# Mutations in a nanobody designed against a bacterial response regulator receiver protein

Target, a bacterial response regulator receiver protein: MAESIRVLLIDDEVLFTESLLKVLRRRGMAVRTAPDGPTGLELLSKEESDVIVLDVRMPGMDGLATFKAIRELDPVTPVIILSGNIDMKEVSEALRMGCDEILLKPCPLDTLVTSIENAYERKCFSMDVAQKE

Starting nanobody, numbered sequentially rather than by an antibody scheme: QVQLVESGGGLVQAGGSLRLSCTASGRTLSNYYMAWFRQAPGKEREFLATVNWDDEDTYYMDSVKGRFTISRDKGKNTVYLQMDSLKPEDTAVYYCTALRISQPGTIYWGQGTQVTVSS

Co-folded model of the target and the binder:
């Protein structure tokens, strides 16, 4: 049986994350949610994820600081930025830290599912090449 | 799919100037952010600057601000990095990248062009 893609959603919008959770689970993914950066980092310290979806515009937490902390724990796991608004500094910092993709809200749920699947496939391909050396 | 080809690298004396080019093919670059990175021997890859293809808004790291200028030419589907007042520590392989926001895709990378600054 193929492994389920393990997804961590870090986003404070409960209605959005509940809707996305249902869609991803119907597609066979194993999904965890965190309403803020500290909770997301705690979850990552306990168990790895295959793909992280991060909103950089969360109240009370600098989403770029969260991304930086994620990279300190895990330099390779794909991070998809999904945010309602993003400026030049945020784009530039996301590039600097090695995001996999930047998507703006509102984002069709099928588009996000495809992005998660593609990020996972790129991770698996890169790991397979590295293991063969 | 976007393909990126860098050119314009080479050997240059300290204090000199060099202009790098990165020509894109495969798609129009509407809604893209273009960026330059570099990687010096034994160091991690370093982000330098970004330009928004649509409105030419820019962002620079402090290490190159005032010496490097990122720009683009829509007619040639090309992004540039003008490098002035070059120092030996600017010696690196320089990479062009392309990122589209609001559609599925990945960050596309060129193969790089070598810049060597002699003292």
């Amino acid at each position: 049986m193929a492994e389920s893609i393990r997804v961590l959603l870090i986003d404070d919008e409960v209605l959005f994350t509940e809707s996305l959770l249902k869609v991803l689970r119907r597609r066979g993914m194993a999904v965890r949610t965190a309403p803020d950066g500290p909770t997301g980092l705690e979850l990552l310290s306990k168990e790895e994820s295959d793909v992280i979806v991060l909103d950089v515009r969360m109240p009370g937490m600098d989403g770029l600081a969260t991304f930086k902390a994620i990279r300190e724990l895990d330099p390779v796991t794909p991070v998809i930025i999904l945010s309602g608004n993003i400026d030049m500094k945020e784009v530039s910092e996301a590039l600097r830290m090695g995001c996999d993709e930047i998507l703006l809200k509102p984002c069709p749920l099928d588009t996000l599912v495809t992005s998660i699947e593609n990020a996972y496939e790129r991770k698996c391909f890169s790991m397979d090449v590295a293991q063969k050396e | 799919q976007v393909q990126l080809v860098e050119s314009g690298g080479g050997l240059v004396q300290a204090g000199g100037s060099l202009r790098l080019s990165c020509t894109a093919s495969g798609r129009t670059l509407s809604n893209y952010y273009m960026a330059w990175f570099r990687q010096a021997p034994g160091k991690e890859r370093e982000f330098l600057a970004t330009v928004n293809w649509d409105d030419e808004d820019t962002y620079y790291m402090d290490s190159v601000k005032g010496r490097f200028t990122i720009s683009r030419d829509k007619g040639k589907n090309t992004v540039y990095l003008q490098m002035d007042s070059l120092k030996p520590e600017d010696t690196a392989v320089y990479y062009c990248t392309a990122l589209r926001i609001s559609q599925p895709g990945t960050i596309y990378w060129g193969q790089g062009t070598q810049v060597t600054v002699s003292s």

All structures and binding effects described here were predicted computationally, not measured.

## Design 1: T50I/D57N/L99N

In the starting binder, the first template, CDR2 residues T50 and D57 packed against target M88, and T50 hydrogen-bonded to target S92. CDR3 residue L99 contacted target L95 and I102. Predicted affinity after T50I/D57N/L99N fell far below the template's. No reliable pose emerged. Placing a polar amide against aliphatic side chains may have been costly, although L99N was not tested alone.

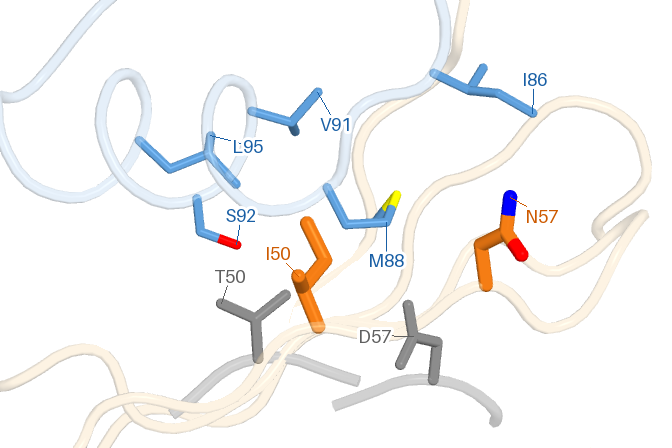
T50I and D57N (old side chains gray, new orange) with target M88, V91, S92 and L95 (blue). The close-ups each come from a single predicted structure, whose polar contacts are dashed; the text goes by what most predictions agree on, which may be fewer bonds.

## Design 2: G105N

Binder G105, in CDR3, made a backbone hydrogen bond to target E101. Carrying G105N, the binder formed a much weaker modelled interaction than the template. The complex could not be placed with confidence. The loop may need glycine's small size or unusual backbone angles here.

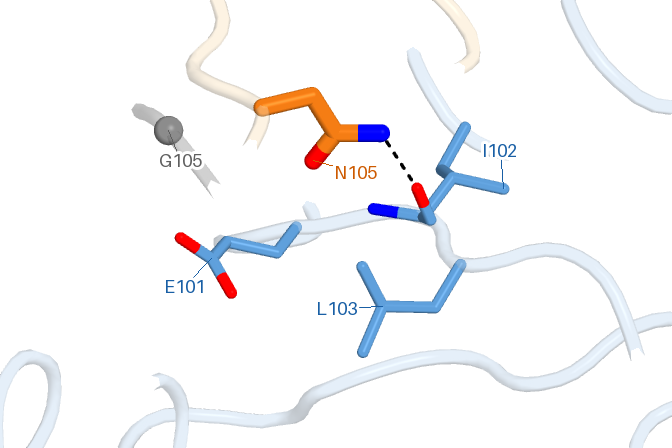
G105N with target E101, I102 and L103.

## Design 3: T106G

Binder T106, also in CDR3, only grazed target R122. By the model's reckoning, the T106G variant bound more strongly and became the template. G106 lay lightly against target E101. Binder S102 gained a hydrogen bond to the target L104 backbone, while binder I101 left target V91. Removing a β-branched side chain probably let the loop settle along the target strand.

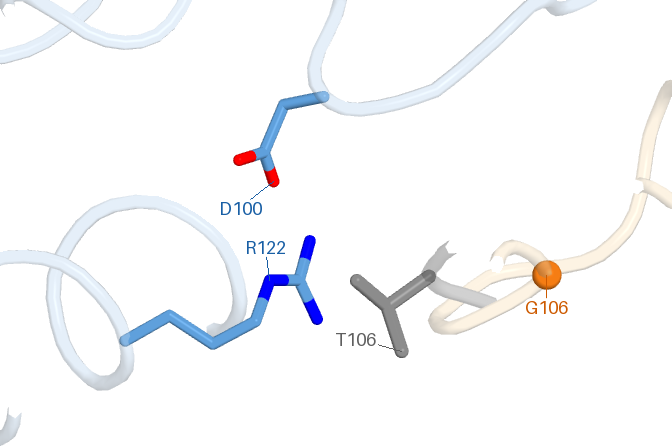
T106G with target D100 and R122.

## Design 4: I101V/S102T/Q103P

In CDR3, I101 packed against target I102 and L104, S102 hydrogen-bonded to both their backbones, and Q103 brushed target E101 and L103. The predicted verdict on I101V/S102T/Q103P was an impaired binder. V101 shifted to target I86 and bonded to the L104 backbone, T102 lost the serine's bonds, and P103 reached target C107 and P108. Binder T50 and Y59 lost their hydrogen bonds to target S92 and E93. The shifted loop apparently gave up more than it gained.

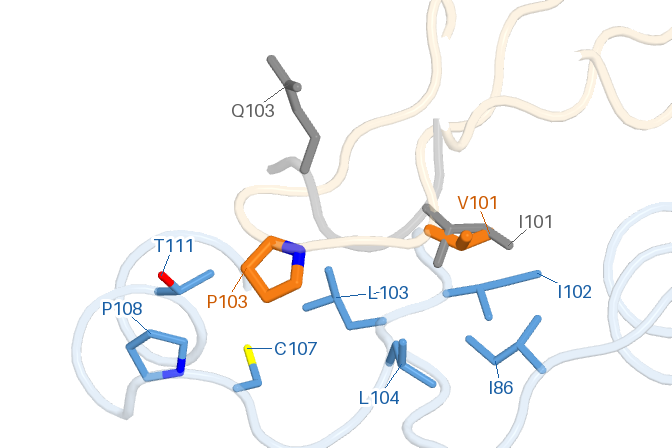
I101V and Q103P with target I86, I102, L104, C107 and P108.

## Design 5: T28S/S102T/Q103P

Binder T28, in CDR1, had no stable target contact, whereas S102 bonded to the target strand and Q103 skimmed it. Computed affinity after T28S/S102T/Q103P stood below the template's. S28 remained uninvolved, T102 only brushed target L104, and P103 met target C107, P108 and T111. The same hydrogen bonds disappeared as in design 4, suggesting that the shared S102T/Q103P pair suited this template poorly.

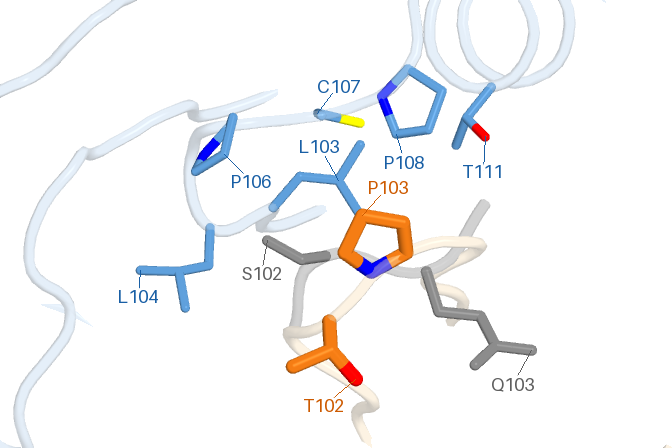
Q103P and S102T with target L104, C107, P108 and T111, the old binder superposed on the new pose.

## Design 6: I107H

Binder I107, late in CDR3, packed against target C99 and D100. With I107H, the predicted interaction was weaker than the template's. H107 rested on target L95 instead, and binder T50, Y59 and S102 each lost a hydrogen bond. In this loop context, the imidazole seemed to fit less well than isoleucine.

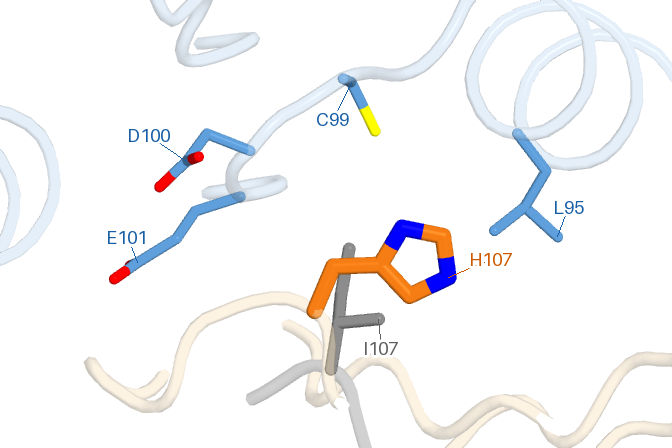
I107H with target L95, C99 and D100.

## Design 7: I107D

The same isoleucine, beside target C99 and D100, was changed to aspartate. The model rated the I107D variant a far weaker binder than the template. D107 sat close to target D100, and binder T50 moved from target M88 to L95. Repulsion between carboxylates plausibly explained why aspartate fared worse than histidine.

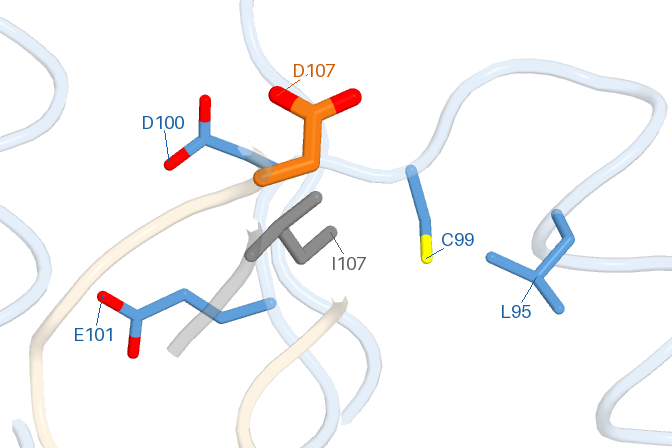
I107D with target C99, D100 and E101.

## Design 8: I101V/S102T/I107H

Binder I101 and S102 engaged target I102 and L104, and binder I107 contacted target C99 and D100. The computed verdict on I101V/S102T/I107H was impaired binding. V101 moved to target I86, T102 made no lasting contact, and H107 touched the target only lightly. CDR3 appeared to have loosened its hold on the strand, though no single mutation could be blamed.

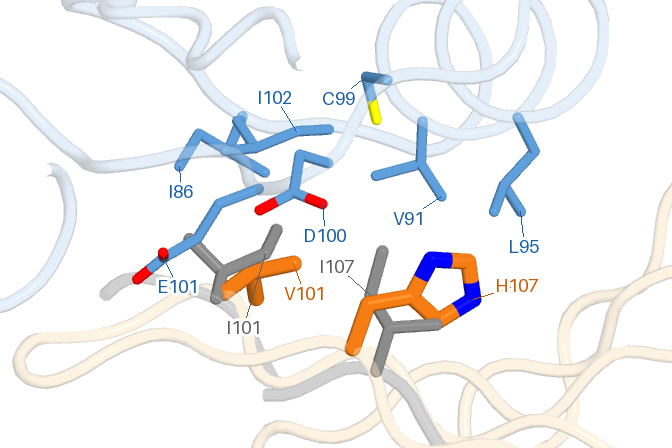
I101V and I107H with target I86, L95, C99, D100 and I102.

## Design 9: D55S/Q103P/I107H

Binder D55, in CDR2, had no persistent contact, Q103 brushed target E101 and L103, and I107 lay against target C99 and D100. Predicted affinity after D55S/Q103P/I107H stood about level with that of the template, which was retained. S55 stayed free and H107 made only glancing contacts. P103 packed against target C107 and P108, and binder I101 gained a backbone bond to target L104, perhaps offsetting the cost of I107H.

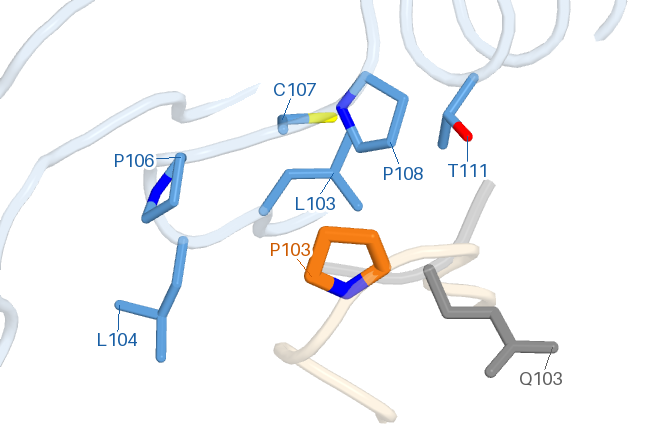
Q103P with target C107 and P108, the old binder superposed on the new pose.

## Design 10: T28S/N52D/I101V

Binder T28 lacked steady contacts, N52 in CDR2 grazed target M88, and I101 packed against target I102 and L104. Carrying T28S/N52D/I101V, the binder formed a modelled interaction that roughly matched the template's, and the template was kept. Contacts were essentially unchanged, suggesting that valine sufficed for this hydrophobic patch.

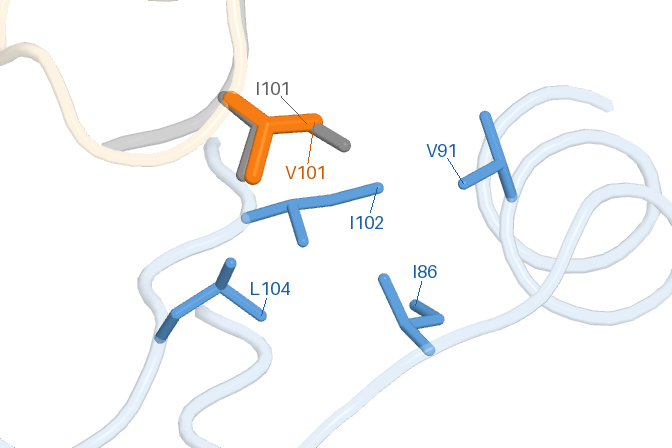
I101V with target I102 and L104.

## Design 11: I101V/S102T/P104E

Binder I101 and S102 held target I102 and L104, while P104 rested on target helix residues T111 and T114. By the model's reckoning, the I101V/S102T/P104E variant bound more strongly and became the template. V101 kept the isoleucine's packing, T102 paired backbone to backbone with target L104, and E104 made only light contacts. Binder Q103 gained packing on target L104 and a bond to the P106 backbone, while binder G105 released target E101. Removing proline's constraint may have let the loop realign, but P104E was not isolated.

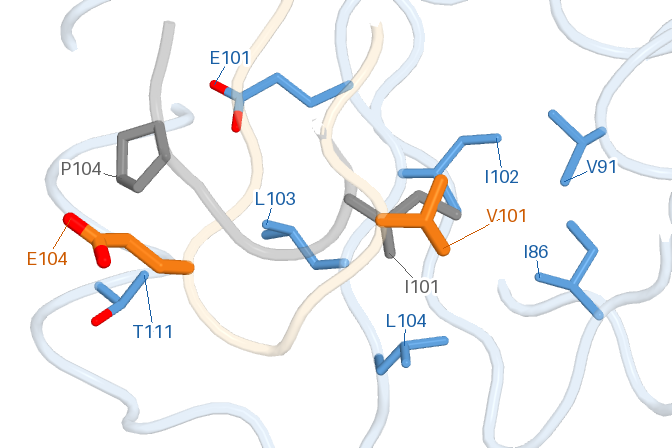
I101V and P104E with target E101, I102, L103, L104 and T111.

## Design 12: V101K/T102F/E104N

Binder V101 packed against target I102 and L104, T102 bonded to the L104 backbone, and E104 skimmed target E101, L103 and T111. The predicted verdict on V101K/T102F/E104N was a severely impaired binder. K101 scarcely reached target I102, F102 moved its backbone bond to that residue, and binder Q103 lost its hold on target L104 and P106. N104 hydrogen-bonded to target T111 and S115, but this apparently could not make up for lost packing and a charge at a hydrophobic site.

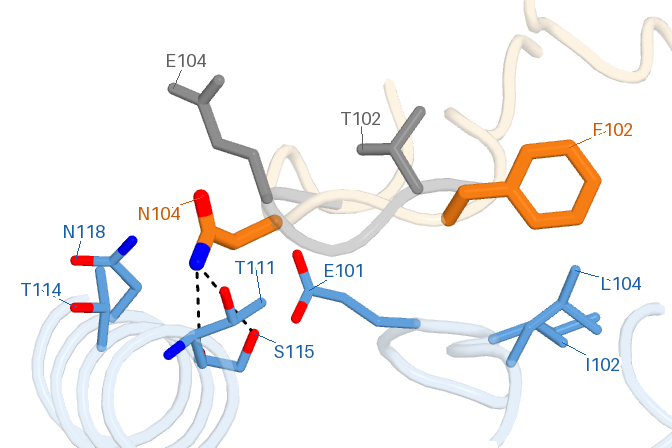
E104N and T102F with target I102, L104, T111 and S115, the old binder superposed on the new pose.

## Design 13: D57E/Q103P/I107H

Binder D57 contacted target M88, Q103 engaged target L104 and P106, and I107 lay against target D100. Computed affinity after D57E/Q103P/I107H stood above the template's, and this variant replaced it. E57 stayed on target M88, P103 packed against target L104, and H107 hydrogen-bonded to the target D100 backbone. Binder T50 gained packing on target L95, although T50 and Y59 lost their hydrogen bonds. The remodelled loop may have accommodated proline and histidine better than before, but a contribution from D57E could not be excluded.

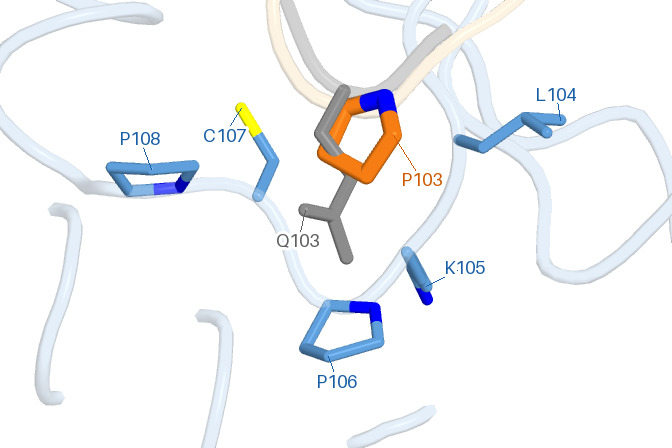
Q103P with target L104, K105 and P106.

## Design 14: R100M/V101W/H107N

In CDR3, R100 grazed target I102, V101 packed against target I102 and L104, and H107 bonded to the target D100 backbone. Carrying R100M/V101W/H107N, the binder formed a far weaker predicted interaction than the template. No dependable pose was obtained. Tryptophan may have been too bulky for the valine site, though either other mutation could have contributed.

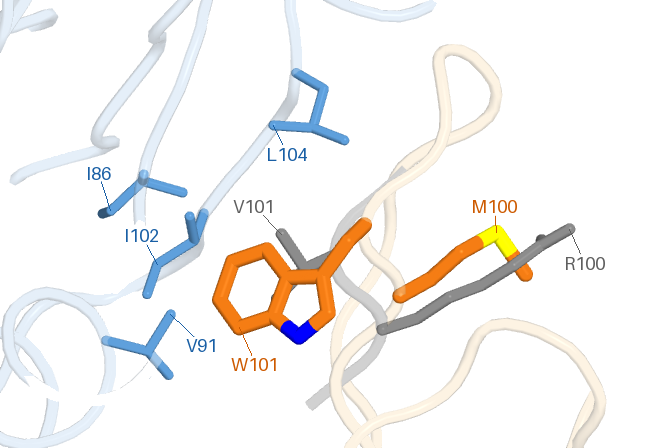
V101W and R100M with target I86, V91, I102 and L104.

## Design 15: N52V/T58L/R100V

Binder N52 and T58, in CDR2, lightly touched target M88, and R100 brushed target I102. The model judged the N52V/T58L/R100V variant a much weaker binder than the template. V52 packed against target M88 as binder Y59 lost that contact, while L58 and V100 remained peripheral. These small contact changes did not explain so large a loss.

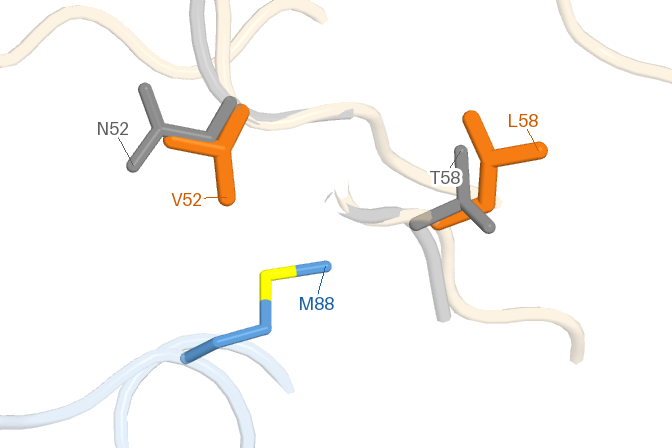
N52V and T58L with target M88.

## Final design and target preferences

Design 13 was the best overall, with a confidently modelled interface and much stronger predicted binding than the starting nanobody. It carried D57E/I101V/S102T/Q103P/P104E/T106G/I107H.

Final sequence: QVQLVESGGGLVQAGGSLRLSCTASGRTLSNYYMAWFRQAPGKEREFLATVNWDDEETYYMDSVKGRFTISRDKGKNTVYLQMDSLKPEDTAVYYCTALRVTPEGGHYWGQGTQVTVSS

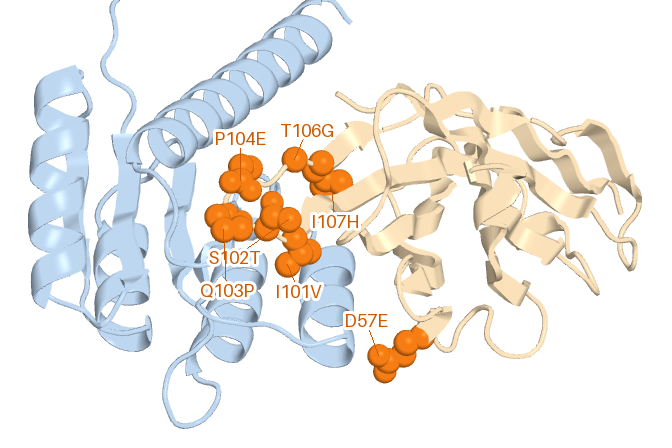
The final complex, with the target pale blue, the binder pale orange and side chains differing from the start as orange spheres.

The predictions favored hydrophobic cover of the target helix bearing M88, V91, S92, L95 and R96. Binder Y33, F37, F47, Y59 and M61 supplied aromatic or nonpolar surfaces, supported by T50 and E57. Hydrogen bonds to target S92 and E93 were dispensable.

Along the target strand, the predictions favored aliphatic side chains at binder positions 99 and 101, against target L95, I102 and L104. They also favored backbone hydrogen bonding, finally from binder T102 to target L104, and glycine at binder positions 105 and 106. Binder T102, P103 and H107 appeared in both weaker and stronger predicted binders, so their value seemed to depend on the surrounding loop.

The clearest changes to avoid were asparagine at binder position 105 and a negative charge at 107, beside target D100. Asparagine at 99, lysine or tryptophan at 101, and replacement of binder R100 also accompanied large predicted losses, but only in combination with other mutations.